The target is a CBS domain-containing protein. The site where the starting design sat combines a hydrophobic stretch of strands and loops with a neighbouring helix that carries acidic side chains.

Target sequence: MSQKILGEKLKISQSLISRIESGAVDPPYSKLKRIYEYLENERKIREKSKNHAEDIMTRNLHSITINSTIKDVVDLMNKYEISQLPIIKKNLNLGSITSKKIQKSITDNPQIINMDVSLIKELPFPEIDKKWSVKDISDLLLQYPAVLVRENNDYIGIITDSDLLKINNKK

The starting design, a 73-residue minibinder with two helices: MSEEEKEEIKKFLRSILSIAEKILSRAIEILEFLESKPGSDERTEELKDVLIALISYLSSIIIFITIRIARIQ

A model of the two together, with the target as the first chain:
């Protein structure tokens, strides 16, 4: 926001704003308070009007290691009624697997059920932070079955198309 | 921009995305191979660090391109 636009909205001259920014004058408390309140209110409105990854993500993240058998993965998917799993080792996102990929692979070669999931794993799910907007997440989900939410060294959640529906149901 | 131009740009971006995905897959395979070896020297650990950085950078590029393709209408 330019100095002129800010000054006009707060009824403060552009020259005063320039002098304050340069340190040439110490503004009256009431004018500084109005500037602060305006900026703080704009920030709060933006935060209220957006949903973020942390607001919709599924927090009970299930994962597998590369040494899991395809049978172990199928059993896990059935137990928790999930269709996709990340492959994570030592906090590294190394791959993924879906029920669709498993079904195709078993159809092509039934003997694979007892082999390591590494034989059919796919690319890792994208990683985002908890403050990502739903719009950006929706764009990623056009190409990926899931998105992982990372905070520091931890994976704190996963987002799928099912999770996007949470926004519509809360209205 | 014409619909033909939009489709040519998407096709180009998808080809770049495919290349980035192949490189990412290879980097992960090499890292997993290096991780499977017991006892490593300093050069091996430096190579693992380079691969981890490359994986992170490629993952960011893939996300950027994916979002760009989705927003071309």
């Amino acid at each position: 926001m330019s100095q002129k636009i800010l000054g006009e909205k707060l009824k403060i001259s552009q020259s005063l704003i320039s002098r304050i920014e340069s340190g040439a004058v110490d503004p009256p408390y009431s004018k500084l308070k109005r500037i602060y309140e305006y900026l703080e209110n704009e920030r709060k409105i933006r935060e209220k009007s957006k949903n973020h990854a942390e607001d919709i993500m599924t927090r009970n993240l299930h994962s597998i290691t590369i040494n899991s058998t395809i049978k172990d993965v199928v059993d896990l998917m059935n137990k928790y009624e999930i269709s996709q799993l990340p492959i994570i080792k030592k906090n590294l996102n190394l791959g993924s697997i879906t029920s669709k990929k498993i079904q195709k692979s078993i159809t092509d070669n039934p003997q694979i059920i007892n082999m390591d999931v590494s034989l059919i794993k796919e690319l890792p799910f994208p990683e985002i932070d908890k403050k990502w907007s739903v719009k950006d997440i929706s764009d990623l989900l056009l190409q990926y079955p899931a998105v992982l939410v990372r905070e520091n060294n931890d994976y704190i959640g996963i987002i799928t198309d099912s999770d996007l529906l949470k926004i519509n149901n809360k209205k | 921009m014409s619909e033909e131009e939009k489709e040519e740009i998407k096709k180009f971006l998808r080809s770049i995305l495919s290349i980035a995905e192949k490189i990412l897959s290879r980097a992960i395979e090499i890292l997993e191979f290096l991780e499977s070896k017991p006892g490593s020297d300093e050069r091996t650990e430096e190579l693992k660090d380079v691969l981890i950085a490359l994986i992170s950078y490629l993952s960011s590029i893939i996300i950027f391109i994916t979002i760009r393709i989705a927003r071309i209408q």

All structures and changes in binding here were computed, and none was confirmed by measurement. Each design was compared with the baseline, meaning the best design up to that point. Mutations always refer to the binder.

F12R+R26K+I63V was predicted to bind about as well as the starting design. Binder positions 12 and 26 had no steady contact before or after. In helix 2, Val63 lay against the target's Pro126, Trp132 and Leu140 just as Ile63 had, so the patch apparently accepted a side chain one carbon smaller. The pose shifted, but the baseline stayed.

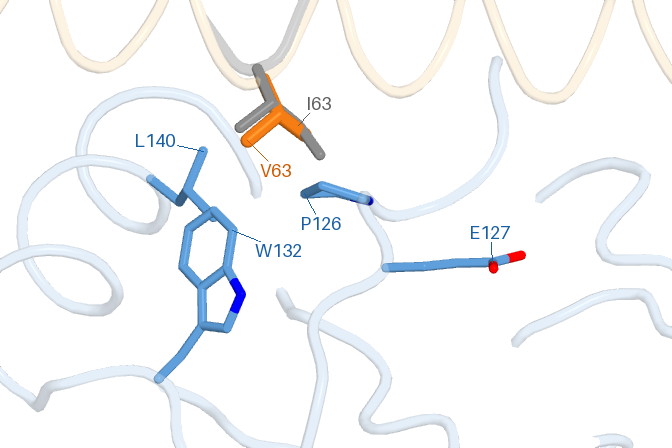
I63V (old side chain gray, new one orange) with target Pro126, Glu127, Trp132 and Leu140 in blue. Only one of the repeated predictions is pictured each time, with dashes for its possible hydrogen bonds; the discussion ignores those that don't recur across predictions.

L31M+I63V+A70G bound less strongly than the baseline in the prediction. Val63 again kept its partners, and Met31 only grazed target Leu92. Gly70 lost the contact that alanine's methyl group had made with target Asp139, and the binder's Glu35 lost its salt bridge to target Lys90. Glycine also tends to destabilize helices, which makes it a plausible culprit.

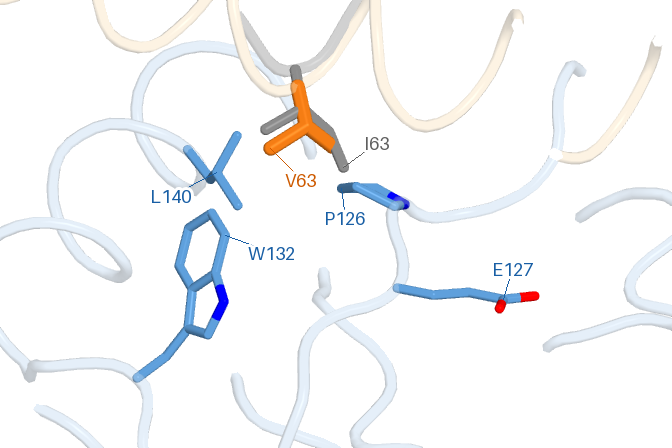
I63V beside target Pro126, Glu127, Trp132 and Leu140.

E21L+L31Q+R71Y likely made a far poorer binder. No reliable pose emerged, so only the old contacts offered clues. The binder's Glu21 had rested on target Leu123, its Leu31 had brushed target Leu92 and Leu94, and its Arg71 had formed salt bridges with target Asp136 and Asp139. Tyrosine cannot replace that positive charge, which may have been the main cost.

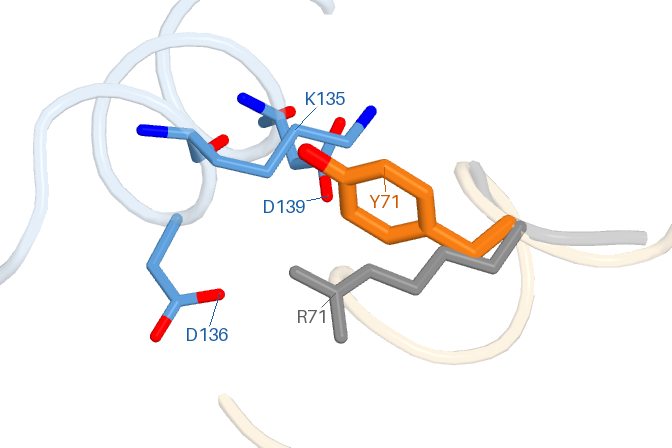
R71Y, overlaid on the earlier design's pose, with target Lys135, Asp136 and Asp139.

The I9E+E32I+I55R variant was expected to bind far more avidly and became the baseline. In helix 2, Ile55 had made no steady contact, whereas Arg55 formed a salt bridge with target Glu127 and a hydrogen bond to the backbone of target Asn93, despite the like charge of target Arg150 nearby. In helix 1, Ile32 gave up glutamate's salt bridge to target Lys121 but offered target Ile66 a fully hydrophobic partner. Glu9 had no steady contact. Either Arg55 or Ile32 could have driven the gain, and all three mutations were carried forward.

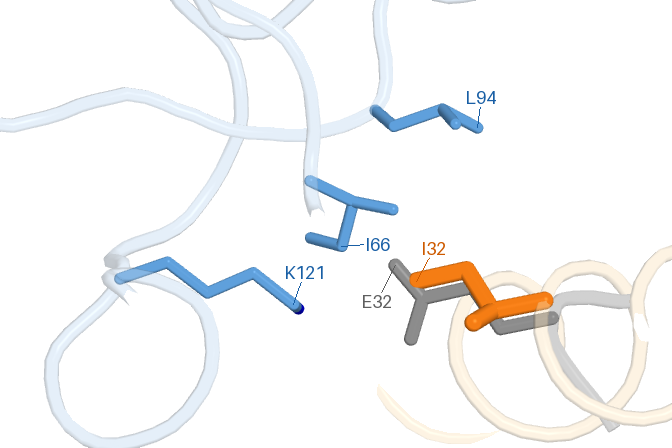
E32I, with the old binder overlaid on the new pose, near target Ile66, Leu94 and Lys121.

On this new baseline, R26K+I63V was a stronger predicted binder, and both mutations were kept. Lys26 stayed off the target, Val63 retained the same partners, and the binder's Leu24 lost touch with target Leu123, so the contacts did not explain the gain. The pair had looked neutral earlier, but on another background and alongside F12R.

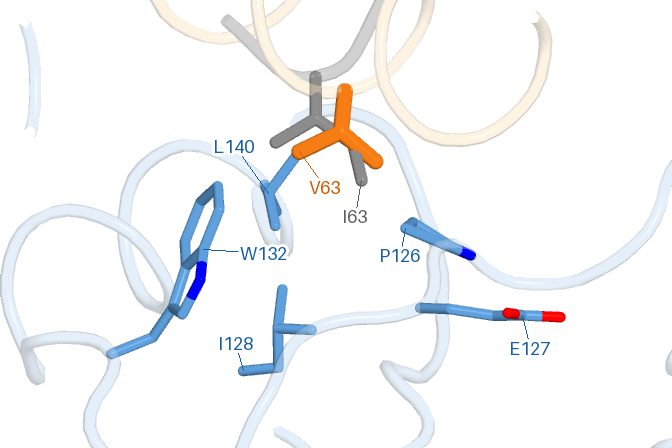
I63V among target Pro126, Glu127, Ile128, Trp132 and Leu140.

L31Y+I61Q probably left binding about as tight as before. Tyr31 reached target Leu92 and Leu94, where leucine had made no steady contact. On another face of the binder, Ile61 had been nestled against the target's Leu32, Ile35 and Tyr36, in a helical region nearer its N-terminus. Polar Gln61 lost those contacts, and the binder's Tyr57 also came away as the pose shifted. Gain and loss may have cancelled, and neither mutation was kept.

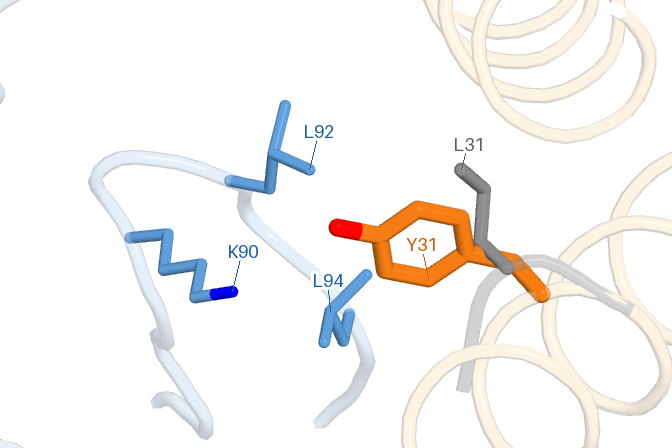
L31Y next to target Lys90, Leu92 and Leu94.

The calculations placed R55M+Y57T+I61L below the baseline. Uncharged Met55 could not pair with target Glu127 and merely skimmed target Asn93 and Leu94. Thr57 lost the ring's packing against target Tyr29, Lys33 and Tyr36, and Leu61, though still hydrophobic, held none of isoleucine's contacts. With both faces disturbed, the blame could not be assigned.

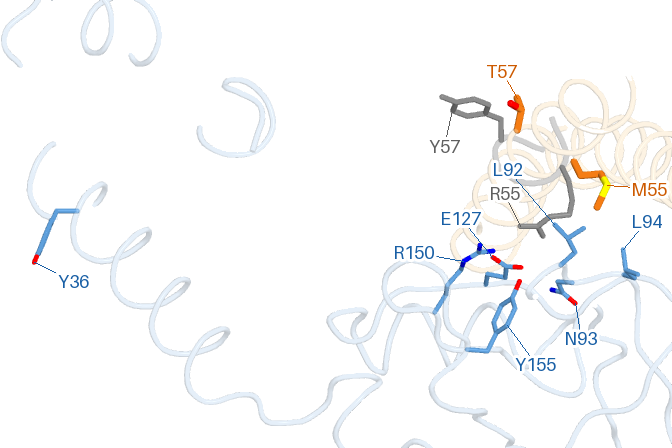
R55M+Y57T with target Tyr36, Leu92, Asn93, Leu94, Glu127, Arg150 and Tyr155.

Y57M+I61Y+V63M bound far less strongly in the model. Met57 traded tyrosine's partners for target Ser13, Tyr61 found no steady contact, and the binder's Ser60 and Phe64 lost packing against target Tyr36, Glu40 and Arg43. Met63 still touched the same patch as valine. The bulkier residues at 61 and 63 may have pushed helix 2 out of position.

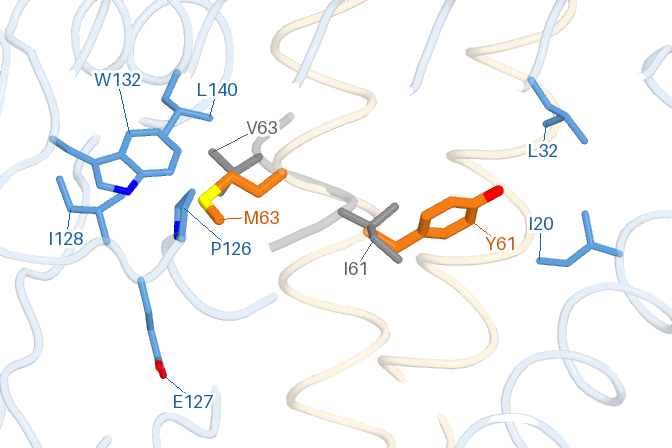
V63M+I61Y with target Ile20, Leu32, Pro126, Glu127, Ile128, Trp132 and Leu140.

F12R+Y57T+F64P likely gave a poorer binder than the baseline. Position 12 remained out of contact, and Thr57 again lost tyrosine's packing. Phe64 had lain across the target's Tyr36, Leu39, Glu40, Arg43 and Trp132, and Pro64 held none of them. Proline lacks the backbone NH that a helix needs, so a distortion might explain why binder residues 60, 61 and 63 also lost contacts.

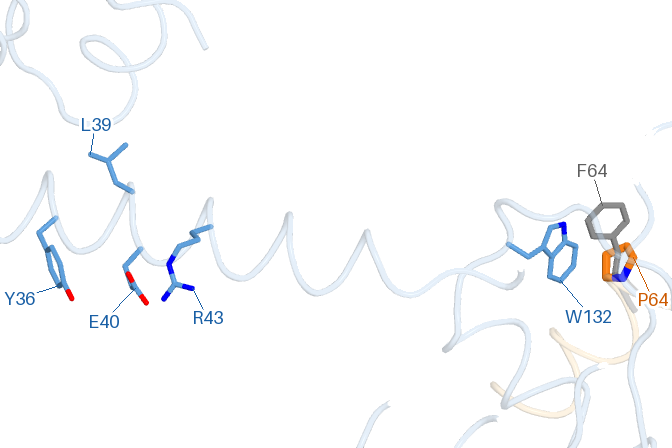
F64P facing target Tyr36, Leu39, Glu40, Arg43 and Trp132.

The A20L+L31Y+F64V variant was predicted to bind more avidly and became the baseline. Leu20 reached target Leu32, which alanine had not, and Tyr31 again covered target Leu92 and Leu94. Val64 gave up target Arg43 and Trp132 but kept Tyr36, Leu39 and Glu40, so an aromatic ring seemed unnecessary there. The start of binder helix 1 also settled against target Ser2 and Ile5, while binder Tyr57 and Ile61 shed some contacts. Extra hydrophobic coverage plausibly helped, though no mutation could be credited alone.

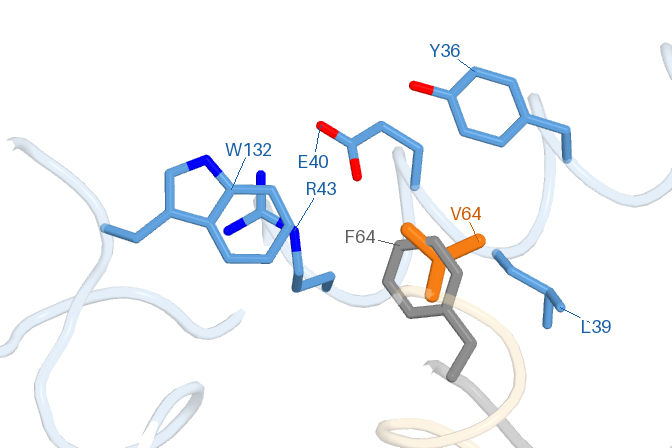
F64V facing target Tyr36, Leu39, Glu40, Arg43 and Trp132.

E4L+F12L was an equally effective binder by prediction and was not kept. Leu4 lost glutamate's hydrogen bond to target Ser2. Phe12, which in this baseline was surrounded by the target's Leu6, Leu10, Ile17, Ile20, Glu21 and Ile35, became a leucine with no steady contact. Losing so much at no apparent cost suggested that this end of the interface contributed little, or was modelled less reliably.

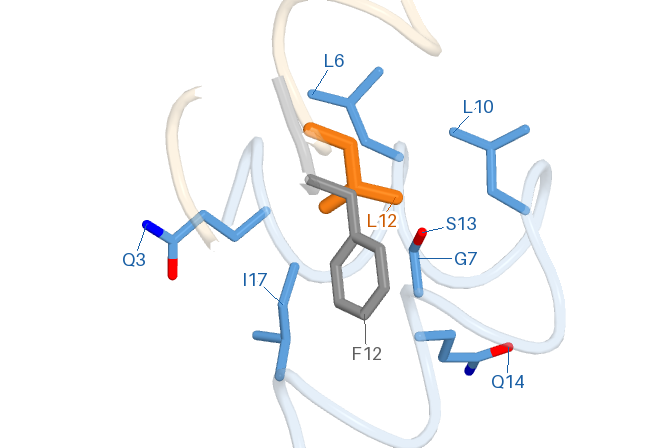
F12L near target Gln3, Leu6, Gly7, Leu10, Ser13, Gln14 and Ile17.

E5M+E21D probably left the binder holding on just as tightly, and the baseline stood. Met5 touched target Ile5 and Asp21 touched target Leu123, as the two glutamates had. Neither glutamate had formed a salt bridge, which may be why removing one charge and shortening the other side chain mattered little.

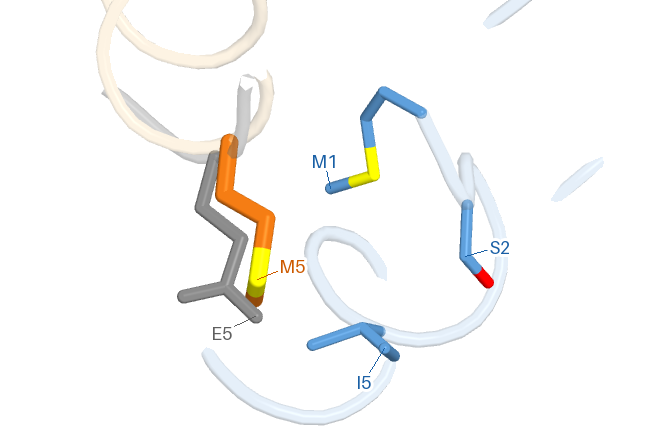
E5M beside target Met1, Ser2 and Ile5.

E4Y+E5L also came out level with the baseline in the calculations and was set aside. Tyr4 and Leu5 lost the glutamates' contacts with target Ser2 and Ile5, again suggesting that the binder's tip was dispensable.

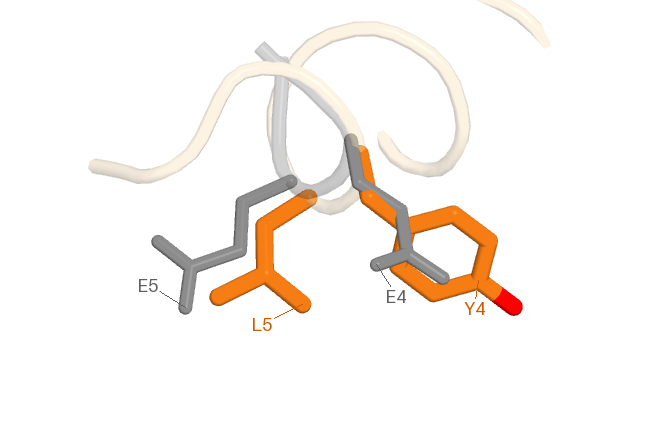
E4Y+E5L, with the old binder overlaid on the new pose and no target residue close enough to draw.

S25I+I28F+E29D bound far less strongly according to the model. Ile25 packed against target Leu123, which serine had only brushed, Phe28 kept isoleucine's partners, target Leu94 and Pro124, and position 29 stayed out of contact. The contacts did not account for the drop. Crowding by the larger residues was one possibility, and aspartate's poor helix propensity another.

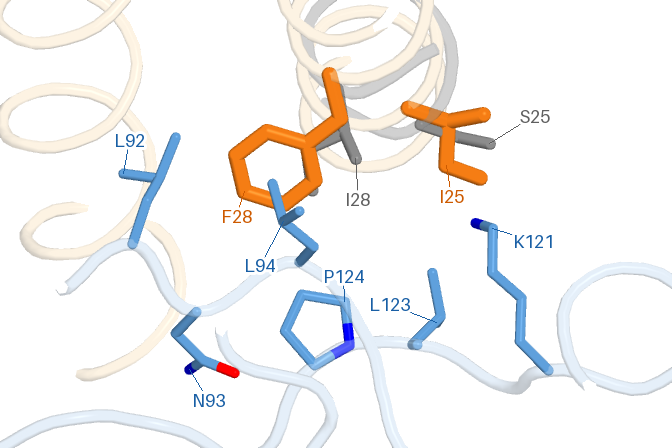
S25I+I28F with target Leu92, Asn93, Leu94, Lys121, Leu123 and Pro124.

E4Y+I19W+R71K was likely on par with the baseline, which stayed in place. This time Tyr4 kept the hydrogen bond to target Ser2. Trp19 retained isoleucine's contact with target Pro27 and added target Asp26 and Leu32, without a net benefit. Lys71 packed less than arginine but preserved the salt bridges to target Asp136 and Asp139, consistent with charge being what counted there.

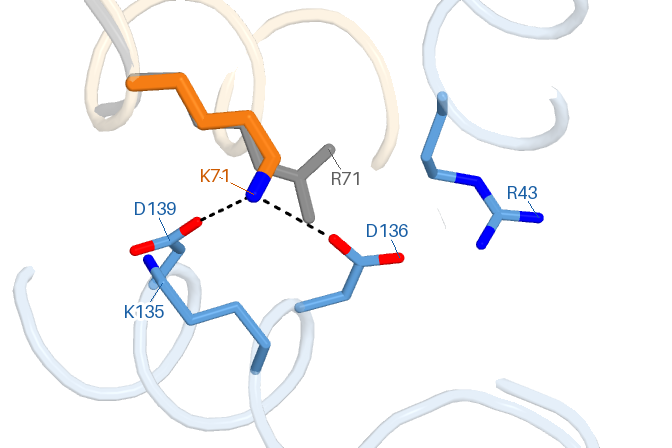
R71K with target Arg43, Lys135, Asp136 and Asp139.

The best design overall carried I9E+A20L+R26K+L31Y+E32I+I55R+I63V+F64V. It was predicted to bind far better than the start, with a confidently modelled interface.

Final sequence: MSEEEKEEEKKFLRSILSILEKILSKAIEIYIFLESKPGSDERTEELKDVLIALRSYLSSIIVVITIRIARIQ

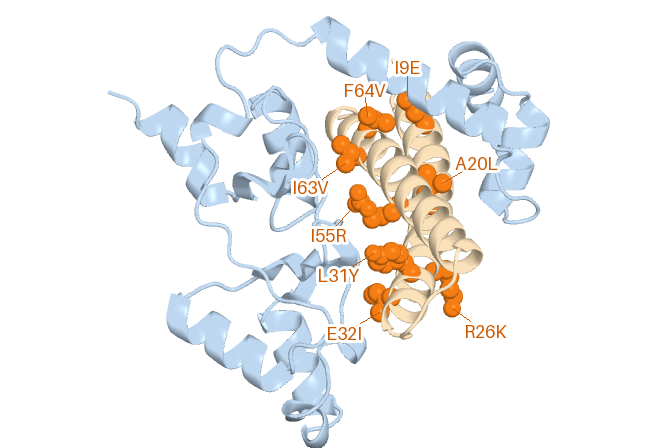
The final complex, with the target pale blue, the binder pale orange and side chains that differ from the start as orange spheres.

Taken together, the predictions favored hydrophobic coverage supported by well-placed positive charges, though mutations always came in groups, so each preference is an inference. On binder helix 1, that meant Leu20 against target Leu32, Ile28 against target Leu94 and Pro124, Tyr31 over target Leu92 and Leu94, and Ile32 against target Ile66. On helix 2, it meant compact hydrophobic residues at 63 and 67 for the target's Trp132 and Leu140, valine at 64 for its Tyr36 and Leu39, arginine at 55 for its Glu127, and arginine or lysine at 71 for its Asp136 and Asp139.

Binder positions 4, 5, 12 and 19 looked tolerant. The changes to avoid were those found in designs with weaker predicted binding: removing the charge at 55 or 71, replacing Tyr57, putting proline at 64 or glycine at 70, and adding bulk at 25 and 28 or at 61 and 63.